User: The target is a DUF4252 domain-containing protein from Bergeyella porcorum: MLQSCISTNPKAEYLEEEEMNGAQVINIKVPMWIAKPAMRKSLRQEGESPEMIALVNKISSIKIKTIQSENAEKIKKIATSTKKYQFEDWITVKNGGYLVNFSVKQKGDDIKQLLIAVNGDRELVFIDMKGNFTAEDISKAVQYSENKSIEKWIRFNEN

The starting design is a 71-residue minibinder: ESEIEVRFHGFKNFKEFKKASKKEKKKYLPLLPFAYPVLKVVAPLGGLPSLDEIIEILQRAIREAKKELKQ

Where does it sit?

Advisor: The binder's strand pairs with the target's strand from W90 to K94. Its second helix lies between the target's sheet and helices, among greasy residues such as M39, L43, M52 and F102, while its third runs past target V93, N95 and Y98. All structures and binding effects here are model predictions, not experimental findings.

User: The first mutant has E3L, V6T and F34A. Binder E3 hydrogen-bonds through the backbone to target N95, V6 touches V93, and F34 nestles among target L43, M52, L55, V56, I59 and M129. Tell me plainly whether this helps or harms predicted binding.

Advisor: Harms, greatly. No reliable placement emerges for the mutant. Emptying the greasy pocket around F34 is a plausible cause, though the three substitutions can't be separated.

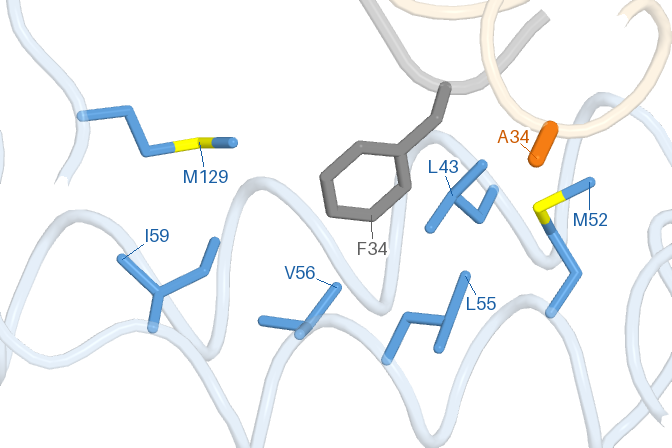
F34A overlaid on the earlier pose near target L43, M52 and L55, with the old side chain gray, the new one orange and target residues blue. In every panel, a dashed line is a polar contact in that particular model; only those that persist from model to model count as bonds in the text.

User: Try P33F, G46Y, L48K and R63T. Binder L48 rests against target T66 and V125, P33 grazes M52 and its neighbors, G46 grazes I28, I64 and T66, and R63 has no lasting partner. Predicted gain, loss or no change?

Advisor: Loss. Y46 reaches target I28, but F33 only skims M52, and K48 and T63 hold nothing. Binder L45 also leaves target V30, so the end of this helix may be less well seated.

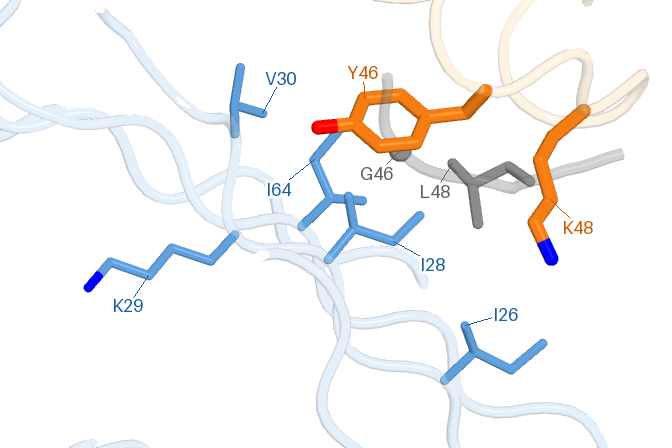
L48K and G46Y near target I26, I28 and V30, with the old binder overlaid on the new pose.

User: Do E5Q, P49I and L58F improve modelled complementarity? Binder E5 pairs backbones with target K94, P49 brushes Q68 and E123, and L58 touches F102.

Advisor: No, predicted binding worsens sharply. Q5 keeps the pairing, I49 meets target E123, and F58 touches V100 and F102. But binder L31, V41 and V42 lose contacts, perhaps because the bulky ring displaces their helix.

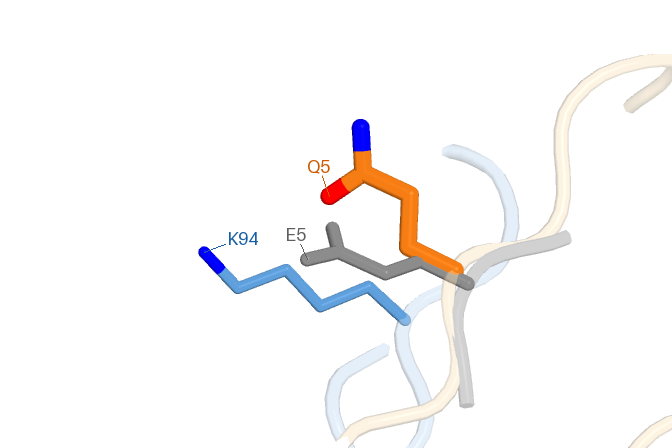
E5Q beside target K94.

User: Now S2P, K27F, P37V and L58I. Binder S2 hydrogen-bonds to target N95, K27 lies against W90, P37 against L43, and L58 against F102. Does the model say these help or harm?

Advisor: They help, making this the best design so far, and all four carry forward. P2 meets target G96, V37 and I58 keep the old partners, and F27 touches target I111 and I138 as well as W90. A ring probably suits that greasy patch better than lysine, though no substitution is tested alone.

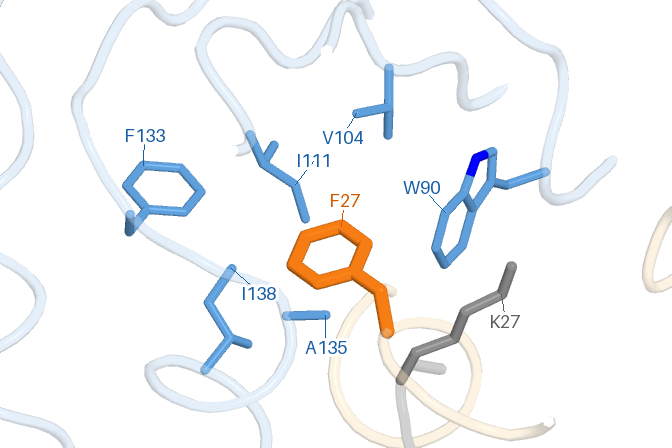
K27F near target W90, I111 and I138.

User: Predicted gain, loss or no change from K18V, A61E and E68S? Of these, only binder A61 has a steady partner, target V93.

Advisor: A large loss. None of the new residues holds the target, the binder shifts, and its I4 also leaves target V93. Glutamate probably fits poorly where alanine lay against that nonpolar side chain.

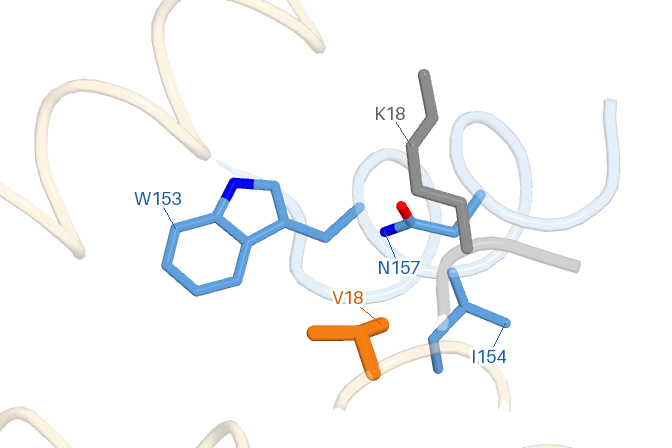
K18V with target W153, I154 and N157, the old binder overlaid on the new pose.

User: Do V6M, A35T and I54M improve the modelled fit? Binder V6 touches target V93, A35 touches F102, and I54 touches V118 and V125.

Advisor: No, predicted binding falls steeply. M6 keeps target V93, T35 adds W90, and M54 trades V125 for Y98. The binder moves and loses contacts around its strand, suggesting that these snug positions take extra bulk badly.

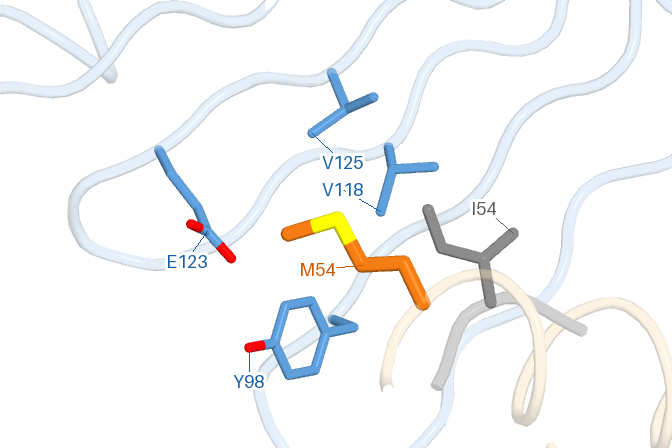
I54M among target Y98, V118, E123 and V125.

User: Next come V6I, S50A and E53K. Binder V6 touches target V93, S50 hydrogen-bonds to E123, and E53 leans on and hydrogen-bonds to Y98. Plainly, is the prediction help or harm?

Advisor: Help. All three stay in what is now the best design so far. I6 keeps target V93 and K53 keeps Y98, although the hydrogen bonds from both 50 and 53 vanish. Isoleucine may fill the space better, and lysine may suit the nearby acidic target E123.

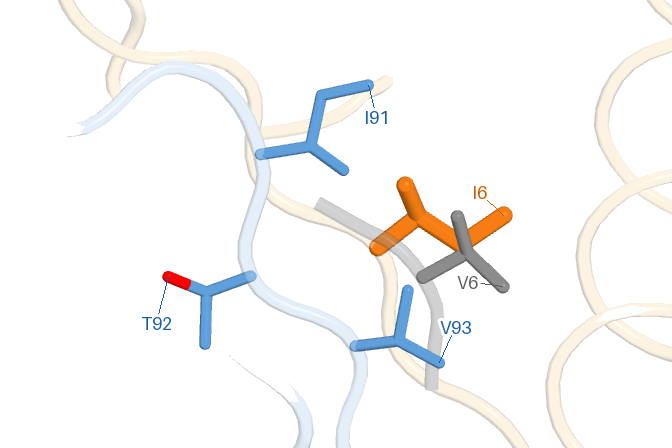
V6I beside target I91, T92 and V93.

User: What about E3Q, L48D and R60Q? Binder E3 and R60 hydrogen-bond to target N95, and L48 now lies against I28 and I64. Predicted gain, loss or no change?

Advisor: No real change, so they aren't kept. Q3 only skims target N95, Q60 keeps its bond, and D48 hydrogen-bonds to target T66. That bond may offset the lost greasy contact.

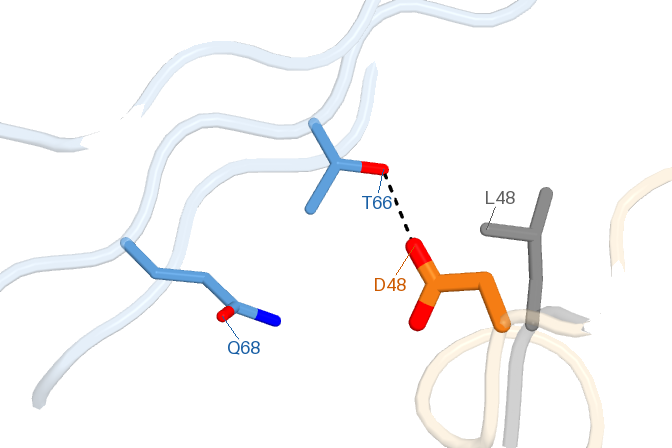
L48D near target T66 and Q68, with the old binder overlaid on the new pose.

User: Do R7F, F34H and L51A improve modelled complementarity? Binder R7 pairs backbones with target T92, F34 now sits among L55, I59, L114, F133 and I138, and L51 touches I127.

Advisor: No, predicted binding is far worse. F7 keeps the pairing and leans on target T92, but H34 touches only M52 and A51 holds nothing. Polar histidine is probably a poor match for so oily a pocket.

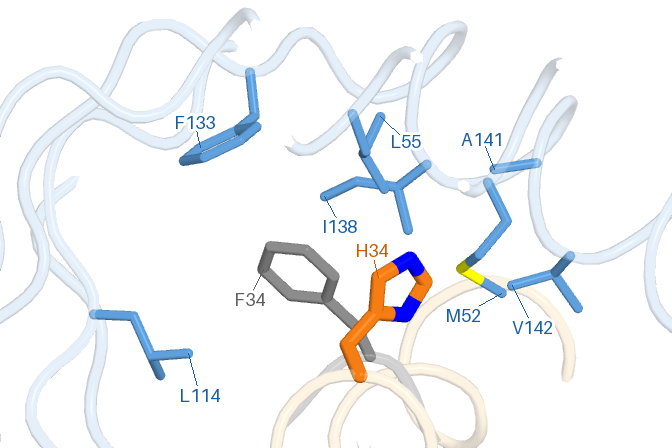
F34H near target M52, L55, L114 and F133.

User: Take K26T, L31V, Q59R and I62T. Binder L31 touches target W90, I91, F102 and L114, and I62 touches W153. K26 grazes target S139, and Q59 grazes N157. Do they help or harm predicted binding?

Advisor: They harm it badly, and the binder shifts. T26 settles against target S139, but V31 no longer reaches L114, and R59 and T62 hold nothing. Shortening the buried leucine may leave a gap.

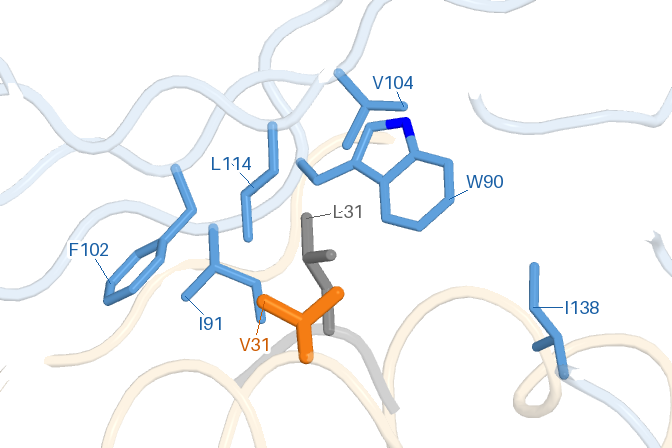
L31V among target W90, I91, F102 and L114.

User: Predicted gain, loss or no change from Y28M, V37K, L48I and Q59L? Binder Y28 touches target W90, V37 touches M52, L48 touches I28 and I64, and Q59 grazes N157.

Advisor: Essentially no change, and the best design so far stands. M28 and I48 keep the same partners, while L59 has none. K37 keeps target M52 and forms a salt bridge with E48. Water may weaken such a pairing at the rim.

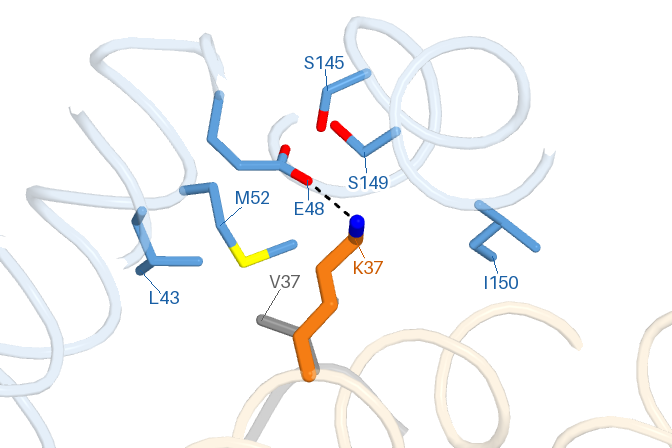
V37K near target L43, E48 and M52.

User: Do A35E, A61I and K66E improve the modelled fit? Binder A35 touches target F102, A61 touches V93, and K66 lies along I150 and I154.

Advisor: No, predicted binding drops a long way. I61 adds target V100 and F102, but E35 leaves F102, E66 holds nothing, and the binder shifts. Larger side chains at 35 and 61 may wedge it away from the sheet.

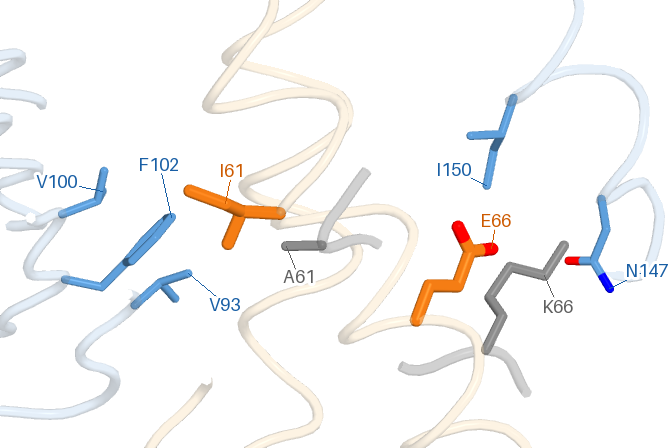
K66E and A61I with target V93, V100, F102 and I150, the old binder overlaid on the new pose.

User: Consider I6L, Y28L and F34Y. Binder I6 touches target V93, Y28 touches W90, and F34 fills the pocket by L114 and F133. Tell me plainly whether they help or harm in the model.

Advisor: They harm, by a wide margin. The pose moves, and L6 only skims target V93, though L28 keeps W90. Y34 turns toward target L43 and V56 and hydrogen-bonds to the M52 backbone. Its hydroxyl may draw the ring out of its previous seat.

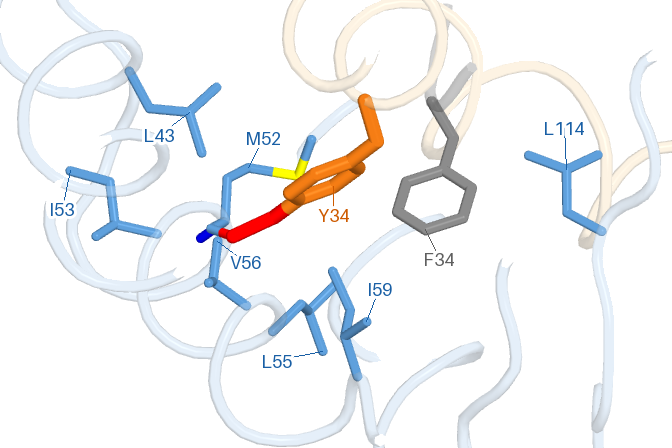
F34Y among target L43, M52, L55 and V56.

User: Then E3Y, L51V and I62Y. Binder E3 has its backbone bond to target N95, L51 touches I127, and I62 touches W153. Predicted gain, loss or no change?

Advisor: No change to speak of, so none is retained. Y3 keeps the bond, V51 loses its partner, and Y62 merely brushes target V142. The binder shifts, and new contacts from its F27 and F34 may compensate.

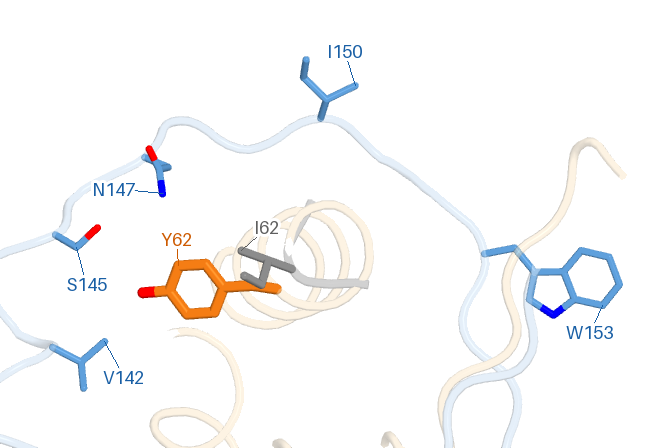
I62Y near target V142, I150 and W153.

User: Do I6S, L51R, I62N and L69A improve modelled complementarity? Binder I6, L51 and I62 touch target V93, I127 and W153 respectively, and L69 grazes E146.

Advisor: No, predicted binding is much worse, and the model can't place the binder with any certainty. Turning several greasy residues polar at once probably weakens the interface, the binder's own core, or both.

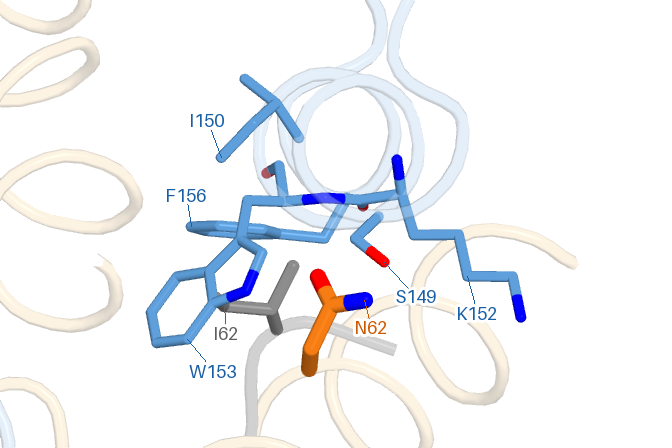
I62N near target I150, W153 and F156.

User: How about F34W, A35Q and K53E? Binder F34 occupies its pocket by target L114 and F133, A35 touches F102, and K53 touches Y98. Predicted help or harm?

Advisor: Harm, and a lot of it. W34 spreads across the pocket and hydrogen-bonds to the target's M52 backbone, and Q35 adds L114, but the binder is displaced. E53 bonds to target Y98 while sitting close to the like-charged E123. Crowding and repulsion may both contribute.

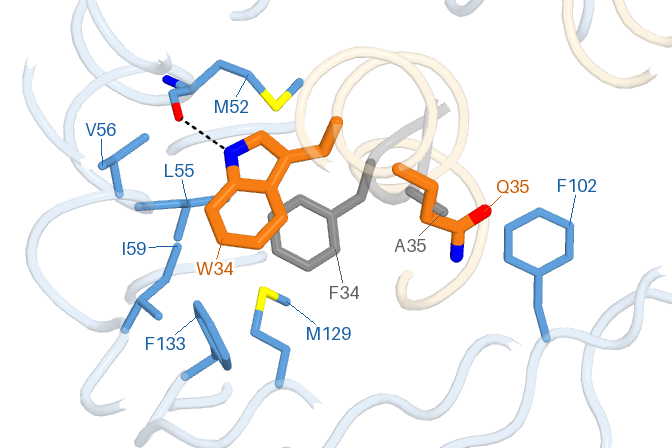
F34W and A35Q among target M52, L55, F102 and F133.

User: Predicted gain, loss or no change from F27L, Y36K and V41L? Binder F27 touches target W90 and A135, Y36 has no lasting partner, and V41 touches M39 and L43.

Advisor: Gain, and this becomes the best design so far. L27 keeps target W90, K36 is unengaged, and L41 keeps both partners, while binder L69 picks up target N157. Leucine may fill the space at 41 better, but the contacts don't really explain the improvement.

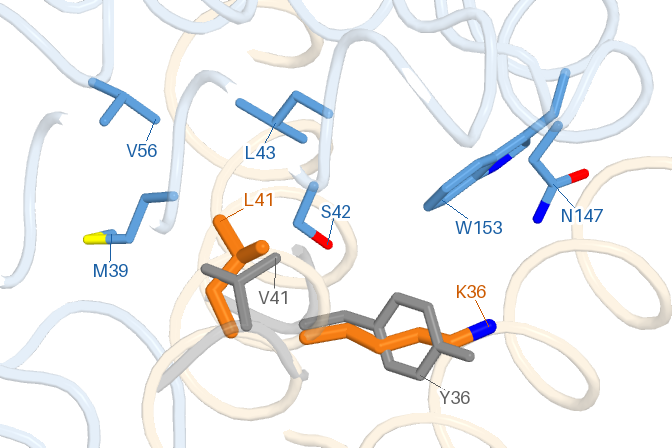
V41L and Y36K with target M39, S42, L43 and W153.

User: Do H9R, G46V and K66R improve the modelled fit? Binder H9 touches target D89, W90 and I91, pairs backbones with W90 and hydrogen-bonds to T92. G46 grazes target I28, and K66 lies against W153.

Advisor: Yes, predicted binding improves, and all three join the best design so far. R9 gives up target I91 and T92 but keeps the pairing and forms a salt bridge with E88. V46 covers target I28 and I64, and R66 keeps W153. Matching an acidic patch and covering a greasy one could both help.

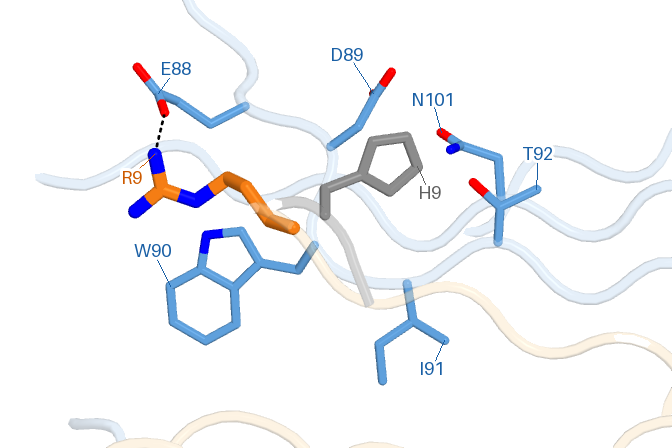
H9R near target E88, D89 and W90.

User: Take I6V, P30V, L41V and A65V. Binder I6 touches target V93, P30 touches I138, S139 and V142, L41 touches M39 and L43, and A65 grazes W153. Do they help or harm predicted binding?

Advisor: They harm it severely. V6 keeps target V93, V30 slides toward M52 and A141, V41 trades L43 for A35 and A38, and V65 holds nothing. The binder shifts, and its I4 and L31 lose contacts. Proline may help shape the helix to this site, though two earlier substitutions are also undone here.

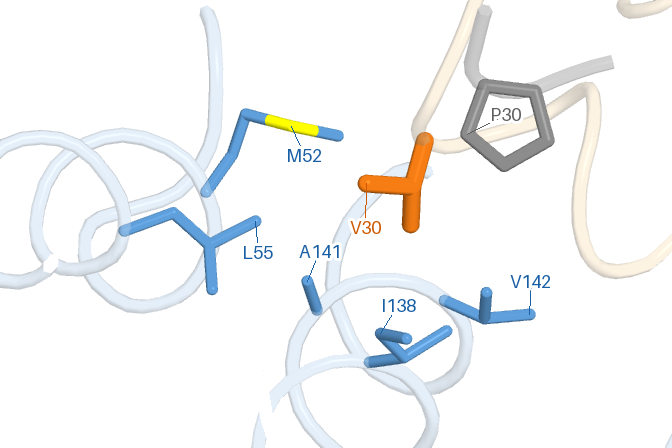
P30V near target M52, I138 and V142, with the old binder overlaid on the new pose.

User: Which design is best overall?

Advisor: The mutant that adds H9R, G46V and K66R. It has a confidently modelled interface and is predicted to bind far better than the start: EPEIEIRFRGFKNFKEFKKASKKEKKLYLPLLPFAKVVLKLVAPLVGLPALDKIIEIIQRAIREARKELKQ

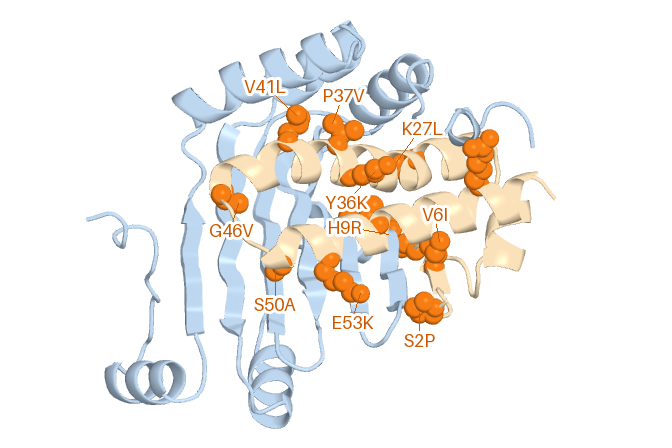
The whole final complex, with the target pale blue, the binder pale orange and side chains that differ from the start as orange spheres.

User: So what does this target want from a binder?

Advisor: The predictions favor a paired strand beside a well-fitted greasy core, though substitutions come in groups and each position's role is an inference. Binder residues 5, 7 and 9 pair backbones with target K94, T92 and W90. Isoleucine suits position 6 against target V93, and arginine suits 9 near E88.

In the binder's second helix, they favor proline at 30, leucine at 31 and phenylalanine at 34, in the pocket of target L55, I59, L114, F133 and I138. Leucine at 27 and 41 and valine at 46 cover nearby greasy patches. In its third helix, they favor isoleucine at 54 and 58 against the target's sheet, lysine at 53 by target Y98, and arginine at 66 along W153. Binder positions 3, 37 and 48 look more forgiving.

Avoid replacing binder F34, enlarging binder A35 or A61, or making several buried residues polar together, since every such mutant is predicted to bind far worse. Extra contacts alone are not enough, especially when they move the binder out of its seat.